# Fitting a minibinder to a surface of rings and charges

How can a helix fit a surface that mixes bulky aromatic rings, charged arginines and exposed loop backbone? That is the problem posed by this site on an EF-hand domain-containing protein from Pentapetalae, here paired with a 77-residue, two-helix minibinder. Nothing is measured: all structures and binding outcomes are computed.

Target sequence: MPIYEHNKVIIDQPLSEEQLKGIFKKHDKNGDGRLSRKELKKAFEELGAWIPDWRAWRGLSNADANGDGFISEEEMNSLVLYAMRFGYTVK

Starting binder: SPELEFYLTLVQYLNDMIDMADAVIEFSQRMVAEGREPRLHRLLIRINRIIKRTLQMMVRMGNRRIRELREEIARNQ

A model of the two together, with the target as the first chain:
């Protein structure tokens, strides 16, 4: 299908705020609206982060306002804004 | 485009290095505030701010190249 060249360009675009939020929410395995460091690591692995565990720790450092080691639903937008700094793309 | 994918990956790695420099600066600022080896940590802050600025310049250059490649791809469609 000739649209593959158009899809290739779309694939090379940075992920939107909504797309990033969707990826993080997908890794909330129990659906409780919270992300652990381990779940964050897996999300950043999917995004293609160079060192996913480091990125997860930094994501917590930037977004986990109460310091409980989890990203709550309220903190999700802060996590997404942090992740947008790194230019992750559609795979 | 393999060239576009290369620069996207490179910029991602550069941004990771910038974030690592930020982590060193943040830790060192806490050490200075606590009076723990403040001369060493002021030096580390200075060094990592220089590293960060250099990396940020490289990111800007890489982002420019990414934009150019995207425009080139669009013109050839």
């Amino acid at each position: 299908m000739p649209i593959y060249e158009h899809n290739k360009v779309i694939i090379d675009q940075p992920l939107s705020e909504e797309q990033l939020k969707g990826i993080f929410k997908k890794h909330d395995k129990n659906g409780d609206g919270r992300l652990s460091r381990k779940e964050l690591k897996k999300a950043f692995e999917e995004l293609g982060a160079w060192i996913p565990d480091w990125r997860a720790w930094r994501g917590l450092s930037n977004a986990d306002a109460n310091g409980d080691g989890f990203i709550s639903e309220e903190e999700m937008n802060s996590l997404v804004l942090y992740a947008m700094r790194f230019g992750y793309t559609v795979k | 485009s393999p060239e576009l994918e290369f620069y996207l990956t490179l910029v991602q790695y550069l941004n990771d290095m910038i974030d690592m420099a930020d982590a060193v600066i943040e830790f060192s600022q806490r050490m200075v505030a606590e009076g723990r080896e403040p001369r060493l940590h002021r030096l580390l802050i200075r060094i990592n701010r220089i590293i960060k600025r250099t990396l940020q310049m490289m990111v800007r250059m890489g982002n420019r190249r990414i934009r150019e490649l995207r425009e080139e791809i669009a013109r050839n469609q």

Each variant is made from, and compared with, the best design so far.

## 1. D19F

Binder Asp19, in the first helix, forms salt bridges with target Arg55 and Arg58, hydrogen-bonds to Tyr82 and rests against Phe86. How does predicted binding shift, if at all, with D19F?

It shifts downward, and the binder has no reliable placement. A phenyl ring offers neither charge nor a hydrogen-bonding group, which probably explains the loss.

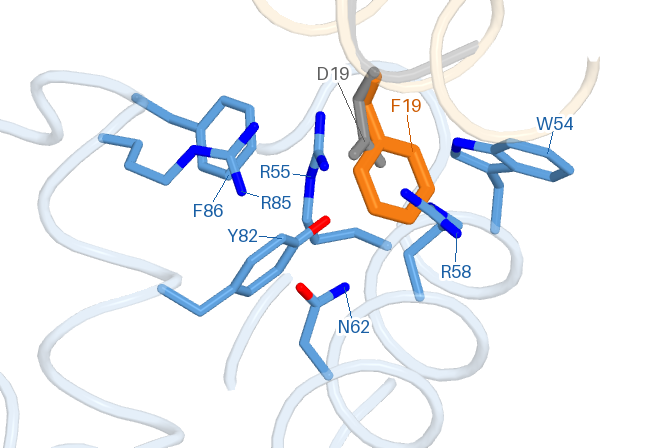
D19F laid onto the earlier design's pose, with the old side chain gray, the new one orange and target residues, including Arg55, Arg58 and Tyr82, blue. Here and below, any dashes link polar atoms that lie close in one sampled model; the description keeps to bonds found in a majority of the models.

## 2. D19V

Does D19V, which puts a small branched hydrocarbon where the binder's aspartate meets target Arg55, Arg58 and Tyr82, improve binding?

No, predicted binding worsens, and the pose is uncertain. Since small and large hydrophobic residues both fall short, the missing carboxylate is a likelier cause than size.

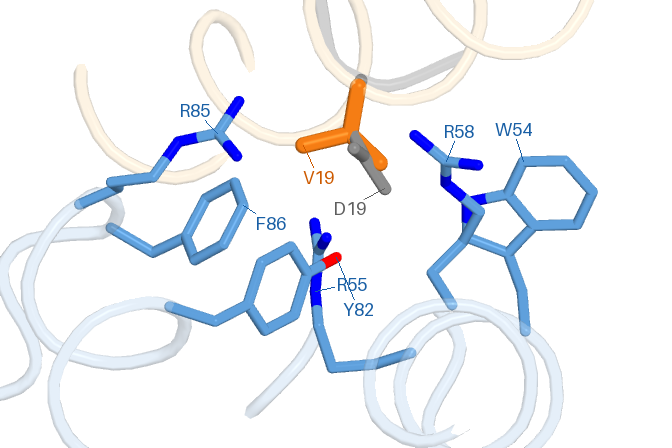
D19V laid onto the earlier design's pose, near target Arg55, Arg58 and Tyr82.

## 3. R70P

Binder Arg70, in the second helix, hydrogen-bonds to the backbone of target Asp12. Is R70P a gain, a loss or neutral?

Neutral, by prediction. The proline makes no lasting target contact, suggesting that the hydrogen bond matters little. The binder keeps Arg70.

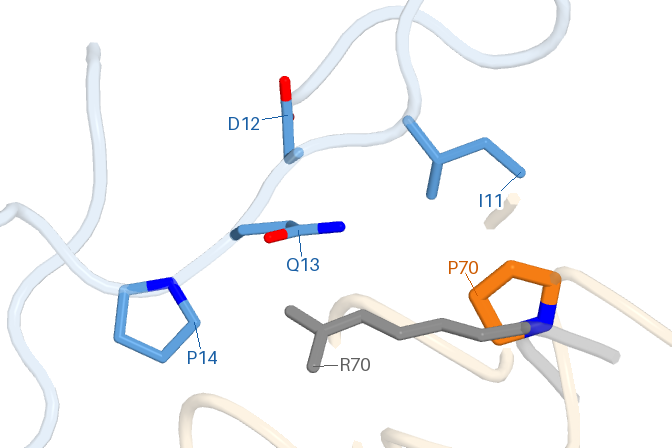
R70P beside target Ile11, Asp12, Gln13 and Pro14.

## 4. L8I

Binder Leu8, early in the first helix, lies against Asp12 in a target loop. Does L8I strengthen the binder's hold?

Yes, the modelled hold strengthens, and L8I is carried forward. Isoleucine, which branches closer to the backbone, only grazes target Asp12 and Thr89. These contacts do not explain the gain.

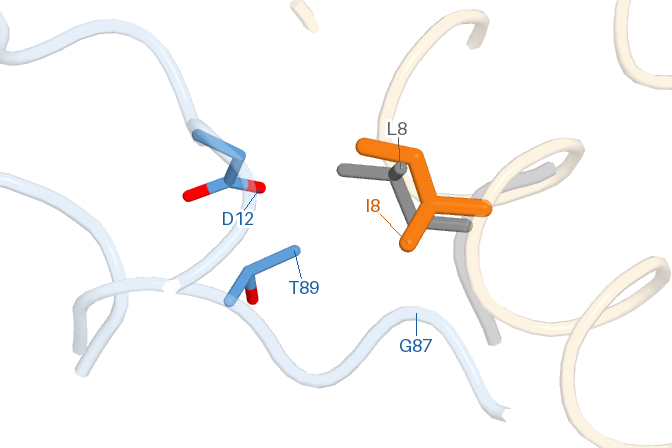
L8I with target Asp12, Gly87 and Thr89.

## 5. D16Y/A23S

Binder Asp16 touches target Trp50 and forms a salt bridge with Arg55, while binder Ala23 sits against target Trp54 and Arg58. What happens to predicted affinity with D16Y/A23S?

It falls, and no dependable pose emerges. Trading an acid for a bulky ring may be costly, as may a polar serine beside tryptophan, but the effects cannot be separated.

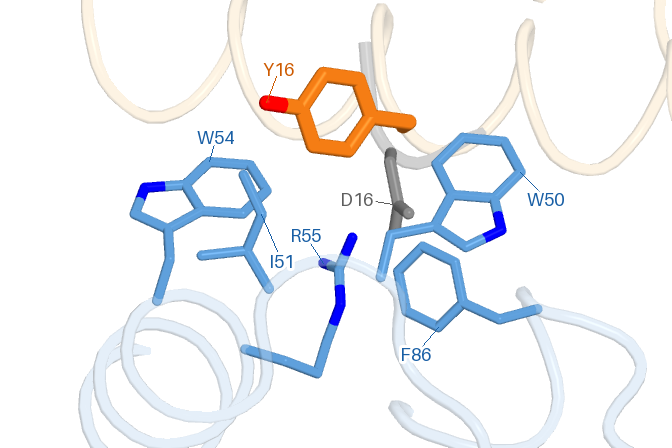
D16Y among target Trp50, Trp54, Arg55 and Phe86.

## 6. L4R/Y13W

Binder Leu4 brushes target Asp12, and binder Tyr13 leans on target Trp50. Would L4R/Y13W be a stronger or a weaker candidate?

Weaker, the prediction suggests. With no trustworthy arrangement of the chains, neither the added charge nor the larger ring can be singled out.

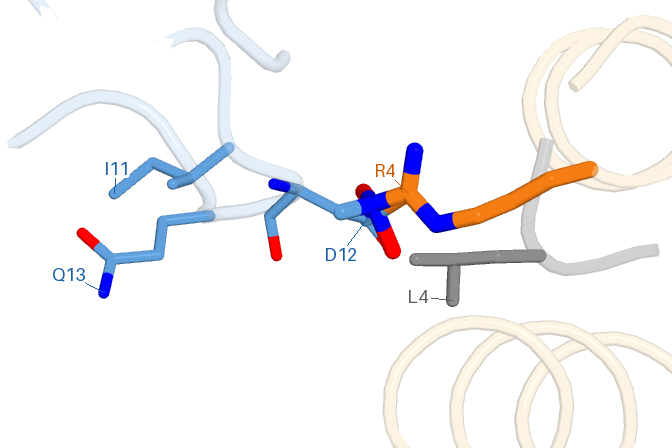
L4R near target Ile11, Asp12 and Gln13.

## 7. D16W/R70V

Binder Asp16 meets target Trp50 and Arg55, and binder Arg70 bonds to the backbone of target Asp12. Which way, if any, does D16W/R70V move binding?

Predicted binding moves downward, leaving the pose unresolved. Because the binder tolerates proline at 70, suspicion falls mainly on position 16, where a large ring again replaces an acid.

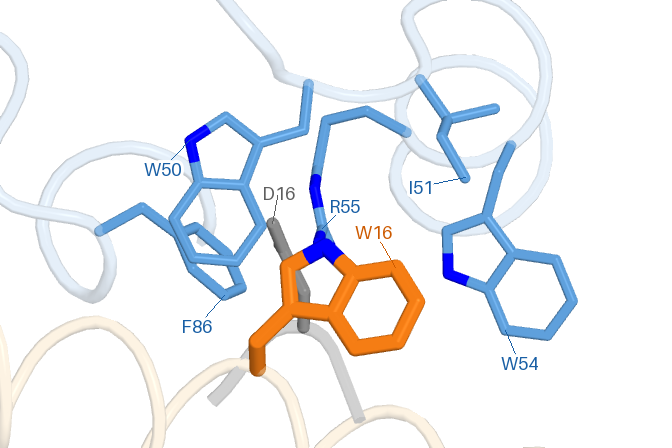
D16W among target Trp50, Trp54, Arg55 and Phe86.

## 8. E5M

Binder Glu5 sits close to target Asp12, another negative charge. Does E5M improve binding?

No, it is predicted to be roughly neutral and is not kept. Methionine removes the like-charge pairing and settles against target Asp12, so any repulsion there seems to cost little.

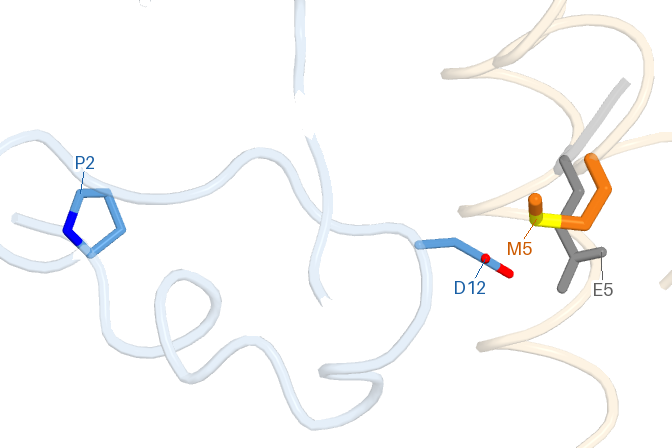
E5M with target Pro2 and Asp12.

## 9. Y13L/R70K

Binder Tyr13 contacts target Trp50, and binder Arg70 reaches the backbone of target Asp12. Does Y13L/R70K count as gain, loss or neutral?

The computed effect is neutral, and neither substitution is retained. The leucine still touches target Trp50 and the lysine lies against target Ile11, while binder Asp16 and Met17 lose contact with Trp50. Position 13 apparently does not require a ring.

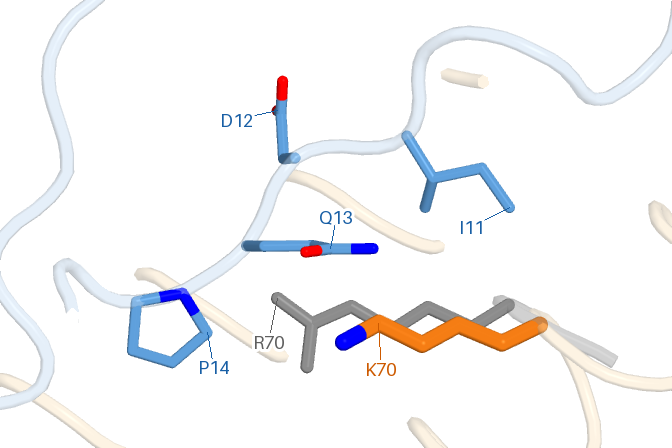
R70K beside target Ile11, Asp12, Gln13 and Pro14.

## 10. E5K

E5K reverses the charge of the binder glutamate near target Asp12. Does it tighten the hold on the target?

No, predicted binding stays roughly where it was, so Glu5 remains. The lysine touches target Asp12 without forming a salt bridge, and binder Met17 loses contact with target Trp50. Charge at position 5 seems unimportant.

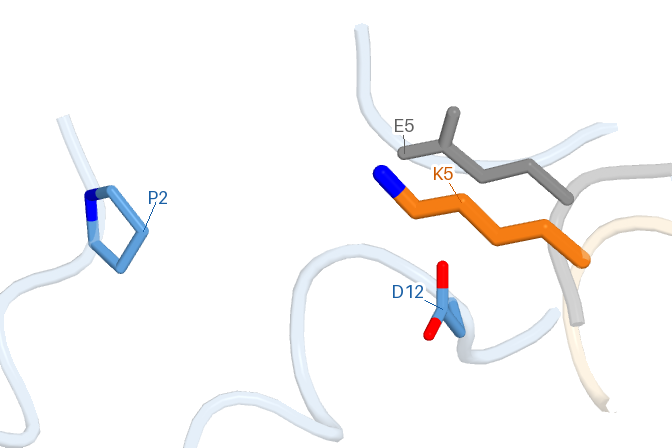
E5K with target Pro2 and Asp12.

## 11. D22Y

In the best design so far, Asp22 of the binder's first helix forms a salt bridge with target Arg85. How does predicted affinity respond to D22Y?

It falls sharply, and the binder cannot be placed with confidence. Lost charge pairing, the bulk of tyrosine or both may be responsible.

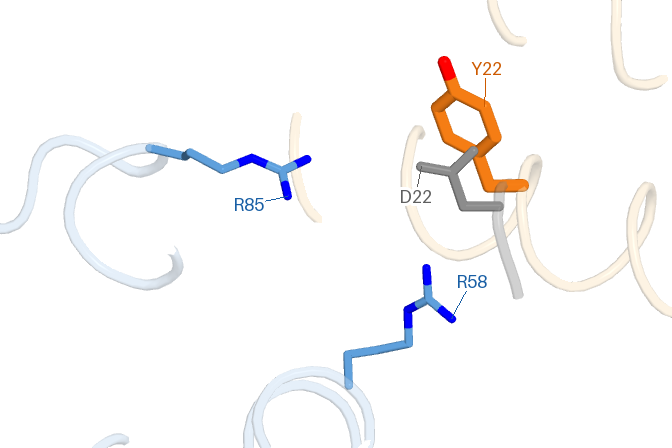
D22Y near target Arg58 and Arg85.

## 12. E5I/Q12K

Binder Glu5 neighbors target Asp12, while binder Gln12 hydrogen-bonds to the backbone of target Gly87. Does E5I/Q12K make a stronger or a weaker candidate?

A weaker one, as modelled, with no settled pose. Position 5 tolerates other substitutions, so Q12K is the likelier cause, perhaps because it swaps a neutral amide for a positive charge near an arginine-rich surface.

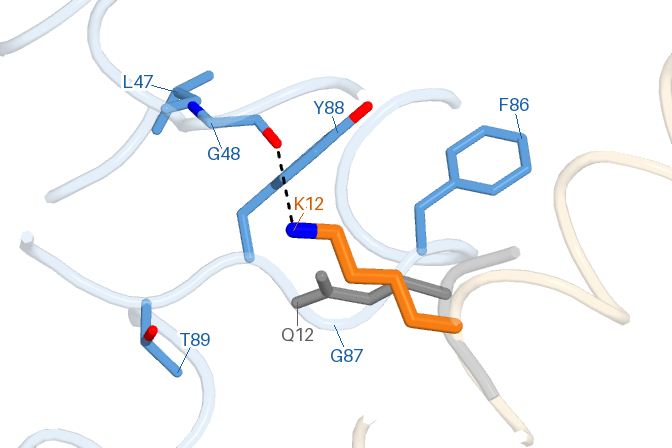
Q12K with target Gly48, Phe86, Gly87 and Tyr88.

## 13. A23V

Binder Ala23 tucks its methyl group against Trp54 and Arg58 on a target helix. Does binding shift with A23V?

It is predicted to shift downward, and the binder's position is uncertain. Valine's branched side chain may crowd this close approach between helices.

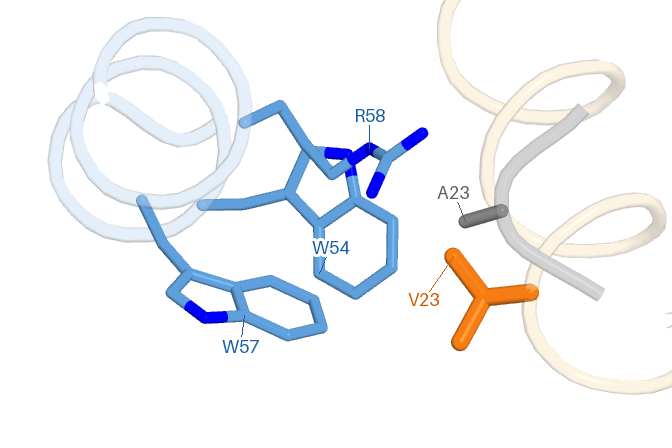
A23V facing target Trp54, Trp57 and Arg58.

## 14. D16E

Binder Asp16 rests on target Trp50 and pairs with Arg55. Does lengthening it by one methylene, in D16E, improve binding?

Yes, predicted binding improves, and D16E joins L8I. Glutamate keeps both contacts, adds a hydrogen bond to the backbone of target Trp50 and touches Phe86, although binder Asp19 loses a salt bridge with target Arg85. The extra reach probably lets the acid engage the loop as well as the arginine.

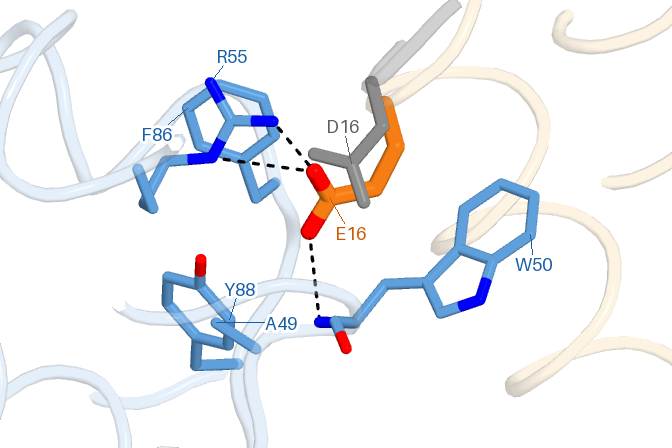
D16E among target Trp50, Arg55, Phe86 and Tyr88.

## 15. Q77V

Gln77, the binder's terminal residue, has no persistent target contact. Is Q77V a gain, a loss or neutral for binding?

It is predicted to be neutral and is left behind. Valine finds no steady partner either, as might be expected at a loose chain end.

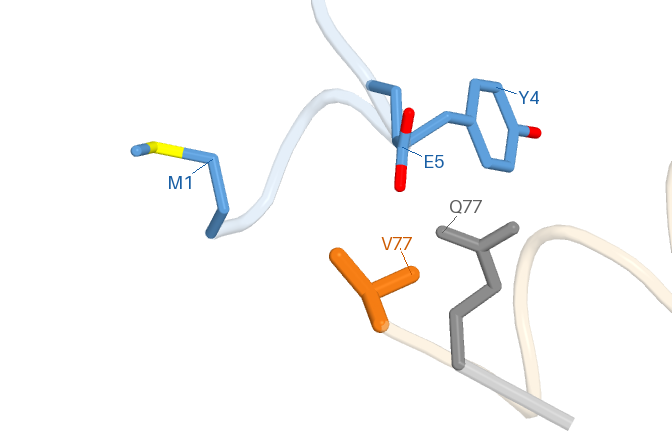
Q77V with target Met1, Tyr4 and Glu5.

## 16. A23L

Does A23L, which enlarges the binder side chain lying against target Trp54 and Arg58, strengthen the hold?

No, computed binding gets weaker. Leucine keeps both neighbors and reaches target Trp57. Binder Asp19 and Asp22 gain salt bridges with target Arg85, but Asp19 no longer presses against target Tyr82. As with valine, extra bulk may disturb the seating of the helix, even though contacts are added.

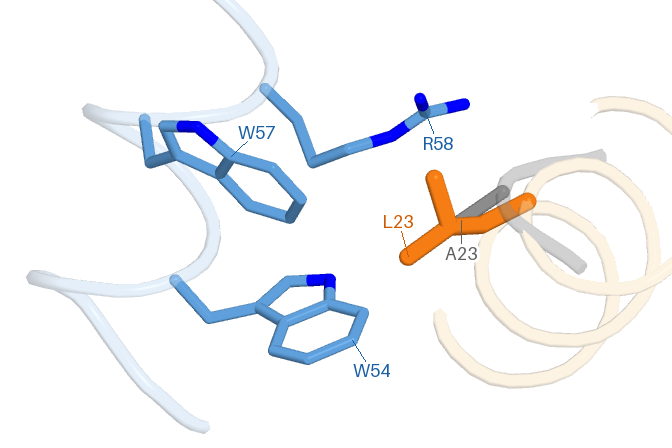
A23L facing target Trp54, Trp57 and Arg58.

## 17. D19R

Binder Asp19 pairs with target Arg55 and Arg58, hydrogen-bonds to Tyr82 and touches Phe86. What does D19R do to predicted affinity?

It drops steeply, with no credible pose. Like phenylalanine and valine, arginine removes the carboxylate, and it probably adds repulsion from the target's arginines.

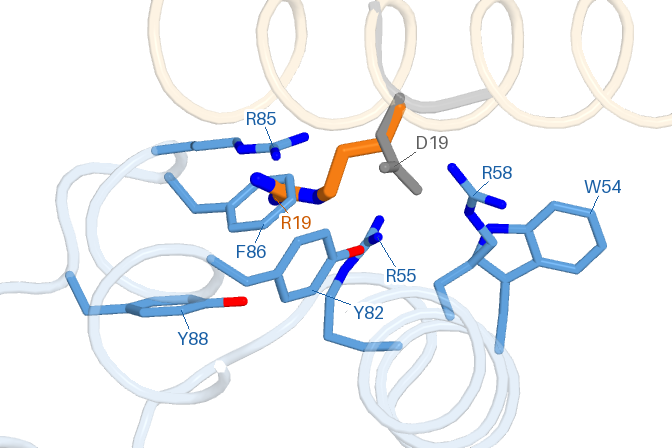
D19R laid onto the earlier design's pose, near target Arg55, Arg58, Tyr82 and Arg85.

## 18. Y13R/I45T

Binder Tyr13 lies against target Trp50, while binder Ile45, in the second helix, has no regular target contact. Would Y13R/I45T be a stronger or a weaker candidate?

Much stronger, by prediction, and both substitutions are carried forward. The arginine stays against target Trp50 and hydrogen-bonds to the backbone of Gly48, while the threonine has no steady target partner.

Nearby, binder Gln12 gains contact with target Tyr88, and binder Asp19 regains its bridge to target Arg85. Binder Glu16 now touches target Arg55 without a salt bridge, and binder Ala23 loses contact with target Trp54. Arginine's ability to lie along a ring while donating a hydrogen bond is a plausible explanation, but neither substitution is tested alone.

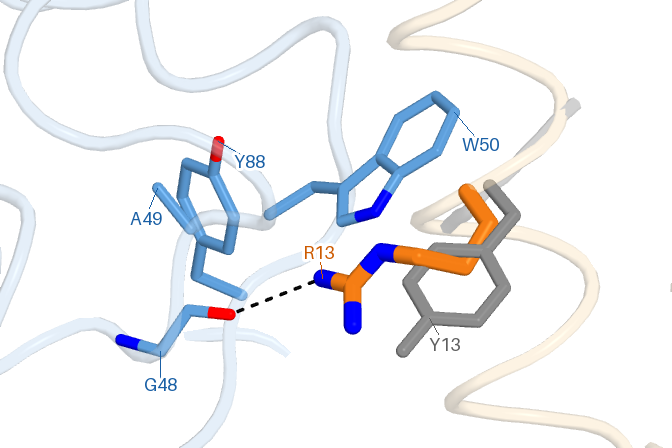
Y13R with target Gly48, Ala49, Trp50 and Tyr88.

## 19. R70H

Binder Arg70 still hydrogen-bonds to the backbone of target Asp12. How does binding shift, if at all, with R70H?

Predicted binding hardly shifts, and Arg70 stays. The shorter histidine only skims target Asp12, agreeing with the proline and lysine variants that this bond is probably dispensable.

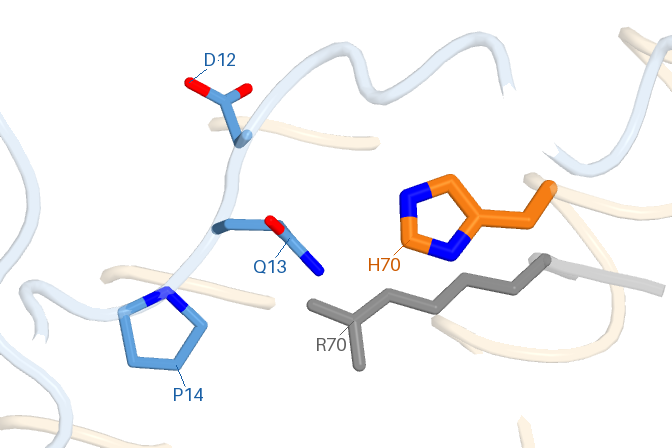
R70H beside target Asp12, Gln13 and Pro14.

## The best design

The highest-ranked variant carries L8I/Y13R/D16E/I45T. It is predicted to bind far better than the starting design, and its interface is modelled with confidence.

Final binder: SPELEFYITLVQRLNEMIDMADAVIEFSQRMVAEGREPRLHRLLTRINRIIKRTLQMMVRMGNRRIRELREEIARNQ

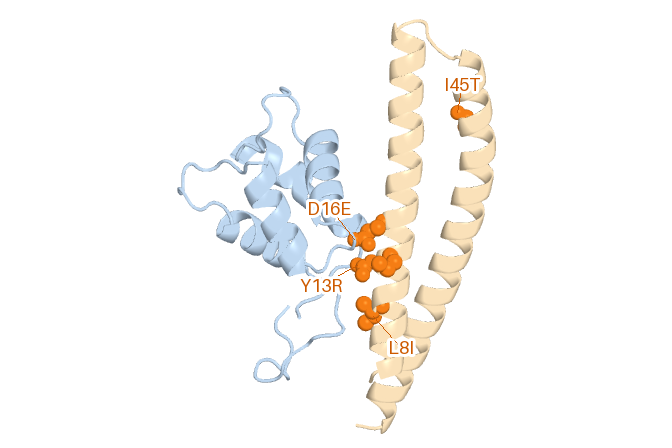
The whole final complex, with the target pale blue, the binder pale orange and side chains that differ from the start as orange spheres.

## What this target wants from a binder

The predictions favor an interface carried by the binder's first helix, with acids facing the target's arginines. Binder Asp19 pairs with target Arg55, Arg58 and Arg85 and hydrogen-bonds to Tyr82. At binder position 16, glutamate is preferred to aspartate and reaches the target's Trp50 backbone and Tyr88. Aspartate fares much better than tyrosine at 22, and a small alanine suits 23.

Toward the target's loops, the predictions favor hydrogen-bond donors that reach exposed backbone: binder Gln12, and Arg13, which is assessed only together with Thr45. Isoleucine is preferred to leucine at 8, for unclear reasons. Binder Asn15, Met17, Met20 and Glu26 also contact the target, but their preferences are untested.

The predictions argue against hydrophobic or positive residues at binder position 19, added bulk at 23 and, less certainly, large rings at 16 or lysine at 12. Positions 5, 70 and 77 appear tolerant, with little gained from the substitutions tried.